# Side-chain recognition between a nanobody and a GIY-YIG nuclease family protein

Target, a GIY-YIG nuclease family protein from Bacteroidota (possibly a single domain of it): MYFAYVIQCINFPDYFYKGHCENLEVRLKQHNSLKTKSNKHYAPFRIVYFEPFDTRDQAILKEKYWKTGAGRRYLQKILITVP

Starting nanobody, numbered sequentially rather than by an antibody scheme: DVQLVESGGGLVHPGGSLRLSCAASGRTDSIQMSGWFRQAPGKDREFVAAIMTINGNTYYADSVQGRFTISRDNDKNSVYLQMNSLKPEDTAVYYCAAIALHYSRGGTYIKEYWGRGTQVTVSS

Predicted starting complex, target first:
Amino acid sequence: MYFAYVIQCINFPDYFYKGHCENLEVRLKQHNSLKTKSNKHYAPFRIVYFEPFDTRDQAILKEKYWKTGAGRRYLQKILITVP
Amino acid sequence: DVQLVESGGGLVHPGGSLRLSCAASGRTDSIQMSGWFRQAPGKDREFVAAIMTINGNTYYADSVQGRFTISRDNDKNSVYLQMNSLKPEDTAVYYCAAIALHYSRGGTYIKEYWGRGTQVTVSS
Repeated sequence: MYFAYVIQCINFPDYFYKGHCENLEVRLKQHNSLKTKSNKHYAPFRIVYFEPFDTRDQAILKEKYWKTGAGRRYLQKILITVP
Repeated sequence: DVQLVESGGGLVHPGGSLRLSCAASGRTDSIQMSGWFRQAPGKDREFVAAIMTINGNTYYADSVQGRFTISRDNDKNSVYLQMNSLKPEDTAVYYCAAIALHYSRGGTYIKEYWGRGTQVTVSS
């Protein structure tokens, strides 16, 4: 099983990162250990949303969608309900 | 801690139906995803279906799409799997699972919870 996920910078709450993985806990630990090139300066992060998928390709497609303008607007509507 | 208890498994003929139930107890307010997995003898555990707490969206493995329906009853802290048009290939132990997210000062703590499973057998 695969996931598409959204993480939020705890210290800069307007900064979000979208990705995919096989294991949410492992991937979050990687982000918080400063091992990712694109967002290492924004750790620590929290997971604010995810969706499960049967295949990696489905998770990749969802991640790509979330990186579009339409996808960002969709996530904004969902994330209003995240405490 | 969260405890998950499955029920509703059994023996059915091909083309029959079953409804699995998963009752959750304990600290259930942190659950973000509930779902069903299955494991046939000699095979890896595979995803069947999931439901998201935040928006109620559902997700299905291709092998069960159109035949199985996942649903949730918030008042009973329960998740259901309606299985229609059952095939011998659906024979497996079915596990209820949940992913909980806990927020802390340093980030997110992720916890997976699993039930003990319920046997579903589809046979003549």

All structures and changes in binding described here are predictions, not measurements.

(1) The first candidate carries Y103F in the binder's CDR3, where the tyrosine lies against target R46 and hydrogen-bonds to the backbone of target I47. Against the template (the best design so far, here the starting nanobody), Y103F likely loses on binding. The mutant cannot be placed on the target with confidence. Phenylalanine keeps the ring and lacks only the hydroxyl, which suggests that the bond to the target backbone matters.

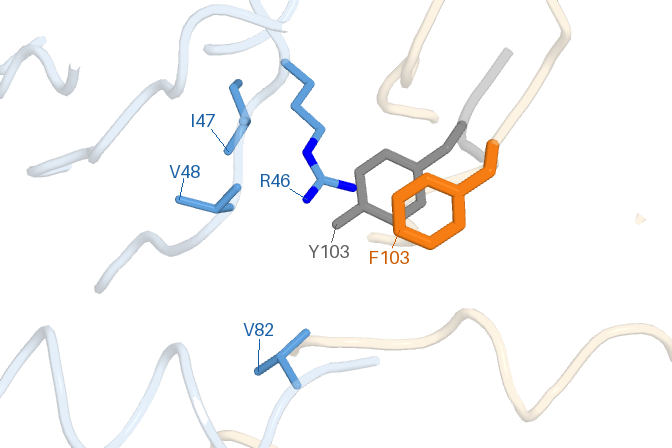
Y103F beside target R46, I47, V48 and V82, with the old side chain in gray, the new one in orange and target residues in blue. Each close-up shows one of several predicted models, with close polar atoms joined by dashes; the discussion ignores those that don't recur across predictions.

(2) R105E reverses the charge of a CDR3 residue that only grazes target I10. With R105E, the predicted association with the target seems to hold, and the template is unchanged. The glutamate finds no lasting partner, while binder I54 leaves target Y49 and binder N57 loses its hydrogen bond to target Y74. Position 105 is probably too peripheral for its charge to count for much.

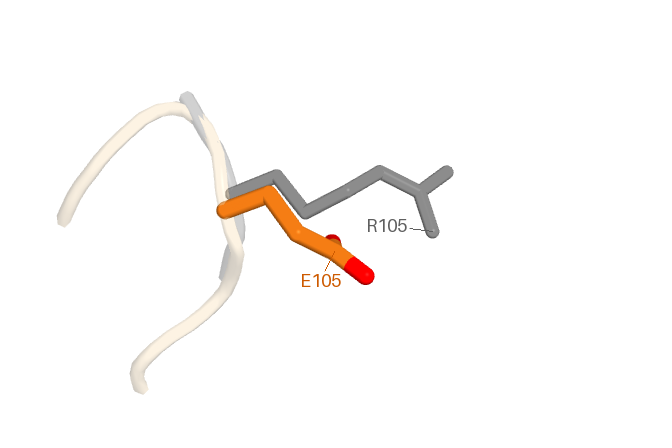
R105E, with no target residue near enough to be drawn.

(3) S34M alters a CDR1 residue with no stable target contact, and G106R replaces a CDR3 glycine that brushes target I10 and P44. With both in place, predicted binding is stronger than for the template, and this candidate becomes the new template. Neither new side chain engages the target steadily, and binder I54 loses its contact with target I78. The contacts do not explain the gain, and neither mutation can be credited alone.

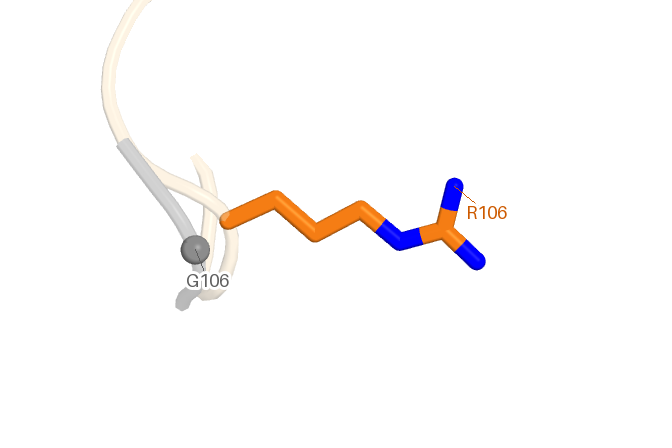
G106R, with no target residue close enough to appear.

(4) Y103F, G107V and I110Y are combined in CDR3. In the template, Y103 meets target R46 and the I47 backbone, G107 skims target I10 and F45, and I110 rests on target L24, E25 and I47. The triple mutant should bind the target far less avidly than the template. F103 retains R46 but not the hydrogen bond, Y110 retains L24 and E25 but not I47, and V107 has no steady partner. Binder T108 also loses its bond to the I47 backbone. Release of this part of the target strand is a plausible cause, though the blame cannot be divided among the mutations.

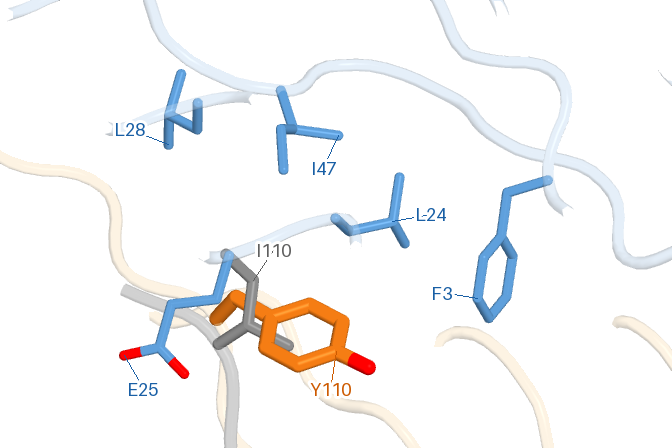
I110Y with target F3, L24, E25, L28 and I47.

(5) M33V shortens a CDR1 side chain that lies on target F50 and P52. Its predicted effect, relative to the template, is to reduce binding sharply. No reliable bound arrangement emerges. Methionine is long and flexible enough to mold itself to aromatic and proline rings, and the short, β-branched valine probably cannot cover the same surface.

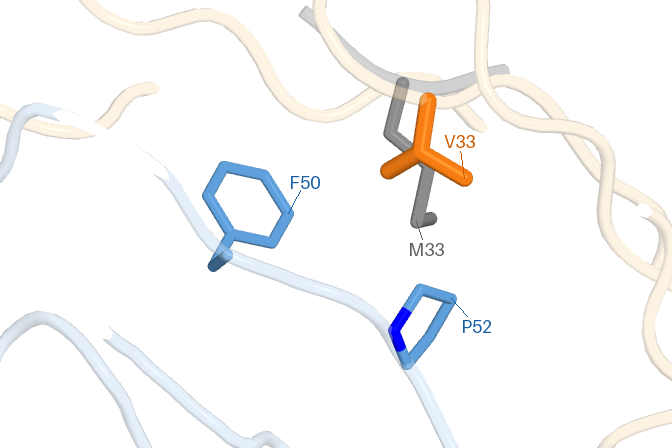
M33V with target F50 and P52.

(6) I99F puts an aromatic ring in CDR3 where isoleucine contacts target F3 and F50. With the template as the baseline, I99F lowers predicted affinity. F99 keeps F50 but gives up F3, and binder I110 parts from target E25, although binder N55 gains a hydrogen bond to target Y74. The compact aliphatic side chain appears better shaped to touch both target rings at once.

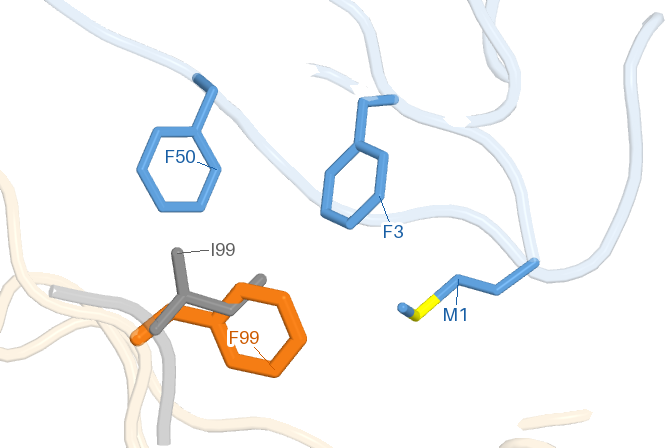
I99F with target M1, F3 and F50.

(7) I99F is now paired with L101F. Binder I99 touches target F3 and F50, and the nearby L101 touches target I47 and F50. Against the template, the pair likely loses heavily on binding. This time F99 keeps only F3, while F101 spreads over target I47, V48 and F50. Binder Y103 leaves target R46, and both Y103 and T108 lose their bonds to the target I47 backbone. The added bulk seems to push CDR3 out of position for these polar contacts.

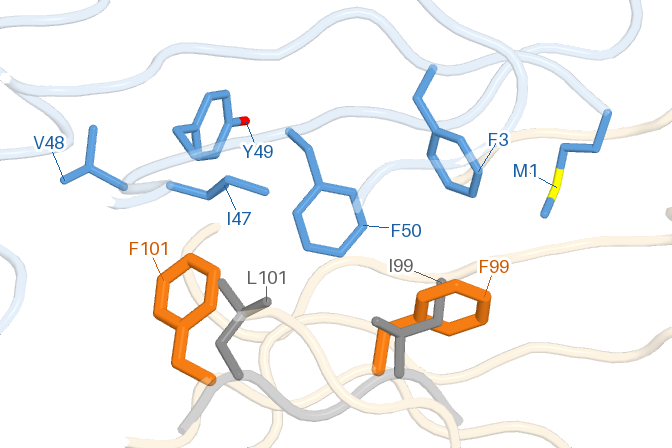
L101F and I99F with target M1, F3, I47, V48, Y49 and F50.

(8) Q32L changes a CDR1 glutamine that leans on target F50, and R106N changes a CDR3 arginine with no persistent contact. With these mutations, the predicted association seems to deteriorate severely. The complex is too uncertain for new contacts to be read. Leucine might be expected to suit an aromatic neighbor, but its effect cannot be separated from that of losing the arginine.

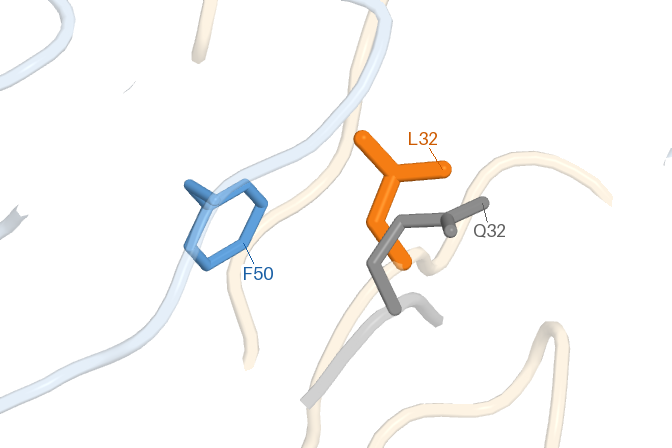
Q32L next to target F50.

(9) Y103I, T108I and I110V are made together in CDR3. Binder Y103 and T108 each contact target R46 and bond to the backbone of target I47, while I110 sits against target L24, E25 and I47. With these mutations in place, predicted binding is much weaker than for the template. The model offers no trustworthy placement. Isoleucine side chains cannot form hydrogen bonds, so removal of the hydroxyls at 103 and 108 is a reasonable, though unisolated, explanation.

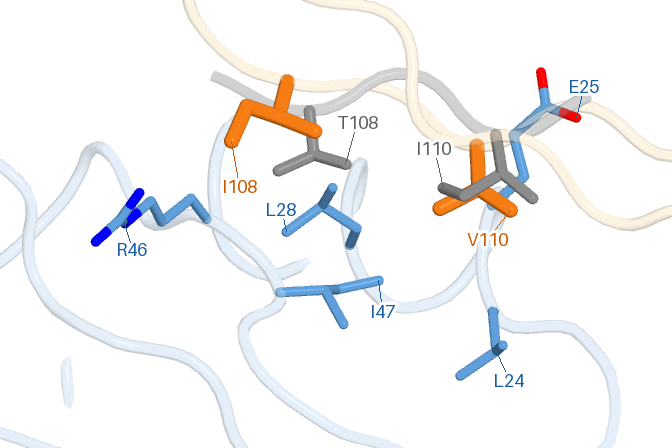
I110V and T108I with target L24, E25, L28, R46 and I47.

(10) M34S restores the original serine at a CDR1 position without steady target contact. It comes with T108V, at the threonine that touches target R46 and bonds to the I47 backbone. The double mutant should bind far less avidly than the template. Its position on the target is unresolved. Valine has nearly the shape of threonine but no hydroxyl, which again points to the backbone bond. However, M34S undoes part of an earlier favorable pair and may also contribute.

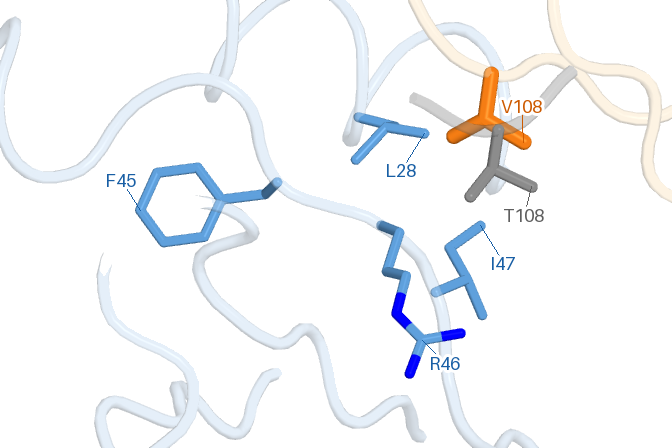
T108V with target L28, F45, R46 and I47.

(11) L101F is tested alone, at the CDR3 leucine that covers target I47 and F50. Relative to the template, its computed effect is to reduce binding. F101 keeps both partners, but binder Y103 loses target R46 and its bond to the I47 backbone, and binder Y59 loses target F53. As in candidate 7, the larger ring seems to be accommodated at the expense of other binder residues.

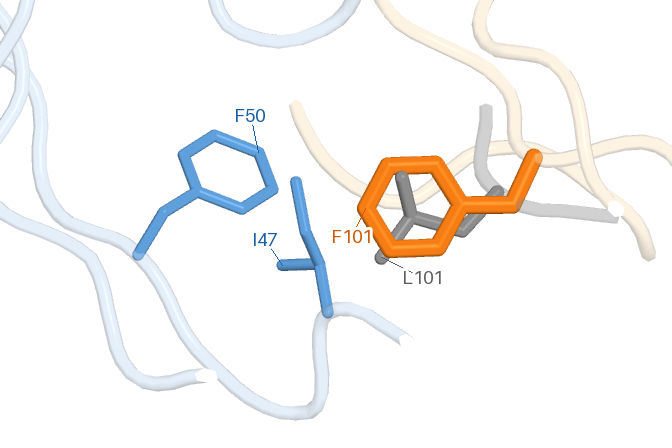
L101F with target I47 and F50.

(12) G107T adds a small polar side chain where the CDR3 glycine lightly touches target I10 and F45. Taking the template as the baseline, G107T raises predicted affinity, and it is carried forward. T107 forms a hydrogen bond to N32 on a target helix, which probably accounts for the gain. The similarly shaped valine of candidate 4 has no hydroxyl to offer and finds no partner, albeit alongside other mutations.

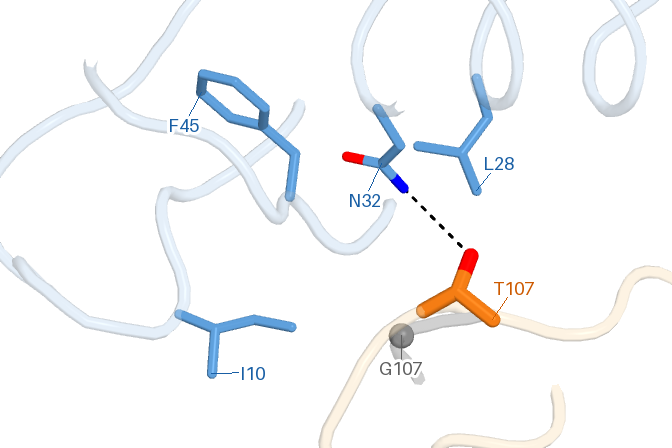
G107T with target I10, L28, N32 and F45.

(13) R106G and T107G return both positions to glycine. In the current template, R106 lies at the fringe of target I10, N32, P44 and F45, and T107 bonds to N32. Against this template, the double reversion likely loses on binding. G106 merely brushes target I10, and G107 does the same with target I10, F45 and R46. Loss of the N32 bond could be sufficient explanation, so the value of the arginine remains open.

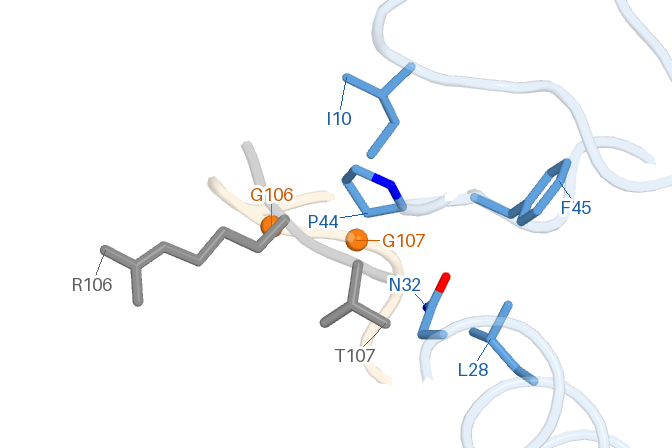
T107G and R106G with target I10, L28, N32, P44 and F45.

(14) H102Y, R105A and I110V all fall in CDR3. H102 has no stable contact, R105 grazes target I10, and I110 rests on target L24, E25 and I47. With these mutations, the predicted association seems to improve, and all three enter the template. Y102 still has no steady partner, A105 still grazes I10, and V110 keeps L24 and E25 but releases I47, against which binder T108 now settles. The smaller valine may give the threonine room, but no mutation here is tested alone.

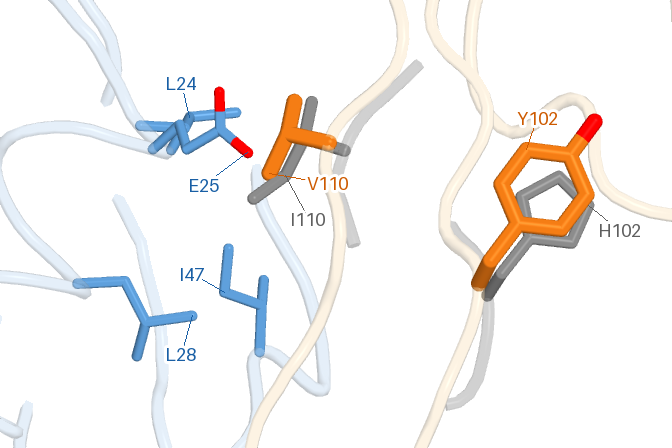
I110V and H102Y with target L24, E25, L28 and I47.

(15) The next candidate combines I99T, Y103P and T108V. Binder I99 spans target F3 and F50, Y103 lies on target R46, and T108 lies on target I47, whose backbone bonds to both Y103 and T108. With these mutations in place, predicted binding is far weaker than for the template. No dependable complex is obtained. Less nonpolar surface at 99, the missing hydroxyls at 103 and 108, and a proline constraining the loop could each play a part.

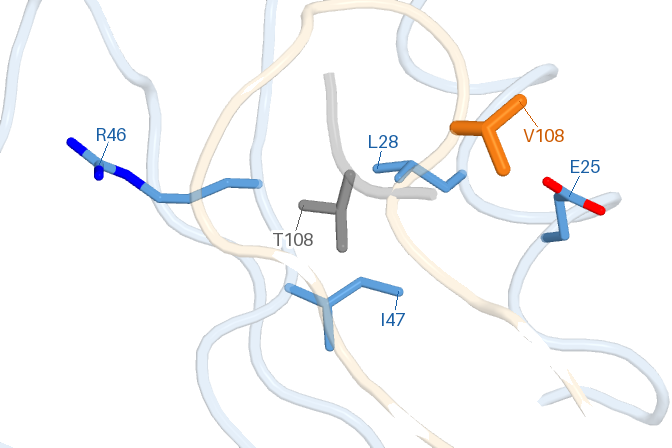
T108V, with the variant laid onto the earlier design's pose, beside target E25, L28, R46 and I47.

(16) Y59L replaces a CDR2 tyrosine that hydrogen-bonds to target E51 and lies along target E51, P52 and F53. The Y59L mutant should bind much less avidly than the template. L59 reaches only P52, and binder framework residue F47 loses contact with target D54. Tyrosine apparently suits this strand by supplying both a broad flat face and a polar tip, neither of which leucine has.

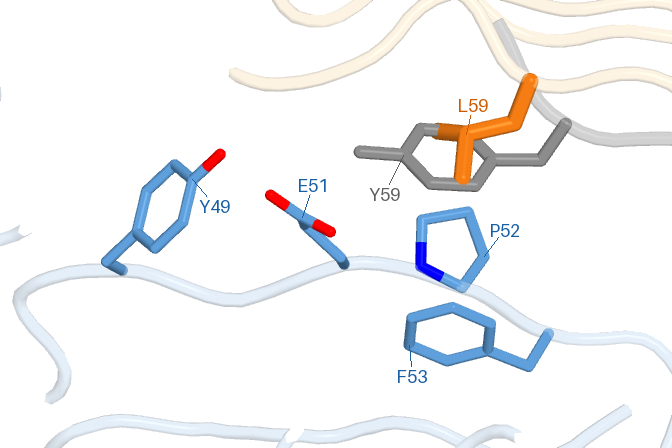
Y59L with target Y49, E51, P52 and F53.

(17) I54P, N57S and Y59R are made together in CDR2. Binder I54 touches target Y49, N57 bonds to target Y74, and Y59 bonds to target E51 while covering E51 through F53. Relative to the template, the predicted effect is to reduce binding. P54 shifts to target V82, and S57 preserves the Y74 bond. R59 lies along target P52 and F53 and bonds to the P52 backbone, but no longer engages E51. Binder M52 gains contact with target E51, and binder N55 with target I78. The long, polar arginine may replace tyrosine more fully than leucine does, but the accompanying mutations blur the comparison.

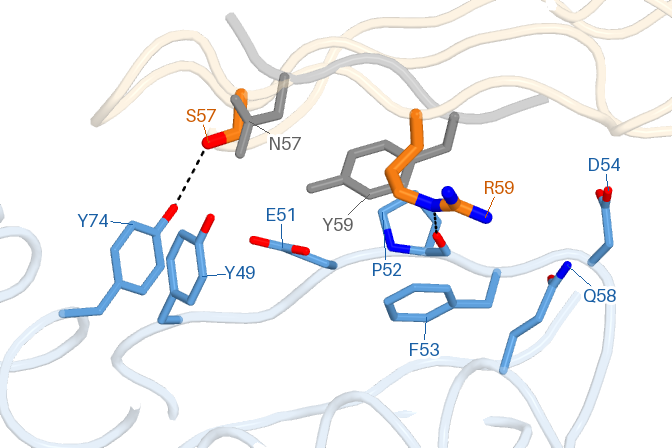
Y59R and N57S with target Y49, E51, P52, F53, D54, Q58 and Y74.

The best design overall is candidate 14, which carries S34M, H102Y, R105A, G106R, G107T and I110V. Its interface is modelled with confidence, and it is predicted to bind far better than the starting nanobody.

Final sequence: DVQLVESGGGLVHPGGSLRLSCAASGRTDSIQMMGWFRQAPGKDREFVAAIMTINGNTYYADSVQGRFTISRDNDKNSVYLQMNSLKPEDTAVYYCAAIALYYSARTTYVKEYWGRGTQVTVSS

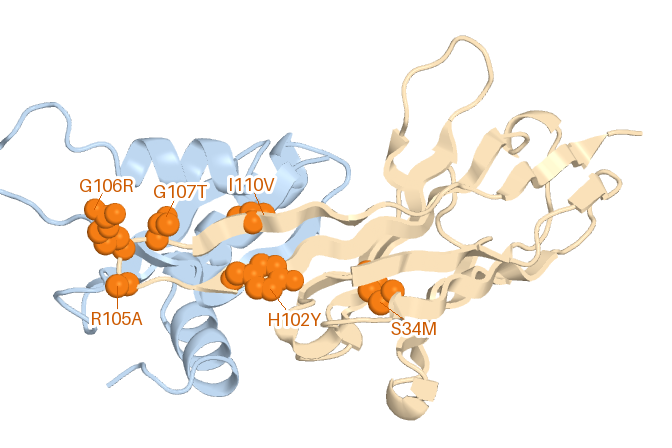
The whole final complex, with the target in pale blue, the binder in pale orange and the side chains that differ from the start as orange spheres.

The predictions favor a binder that covers the target strand from R46 to F53 with closely fitted side chains and well-placed hydroxyls. Target F50 is the nonpolar center, surrounded by binder Q32, M33, M52, I99 and L101. Here the preference is for a long, flexible methionine at 33 and for aliphatic residues at 99 and 101. On one side, tyrosine at binder 103 and probably threonine at 108 are needed to bond to the target I47 backbone. On the other, tyrosine at binder 59 bonds to target E51 and covers P52 and F53.

Around this core, binder N55 and N57 supply polar partners for target Y49 and Y74, and binder F37 and F47 cover target M1, although none of these is tested singly. Threonine is favored at binder 107, where it bonds to target N32 when introduced, even though that bond is not among the steady contacts of the final model. Valine at binder 110 suffices against the target helix at L24 and E25.

The predictions disfavor shortening binder 33 to valine, enlarging 99 or 101 to phenylalanine, and giving up the tyrosine at 59 or 103. Every candidate lacking the hydroxyl at 108 also fares much worse, though always with other mutations present. The predicted gains come from changes at the margins of the interface that leave its central residues intact.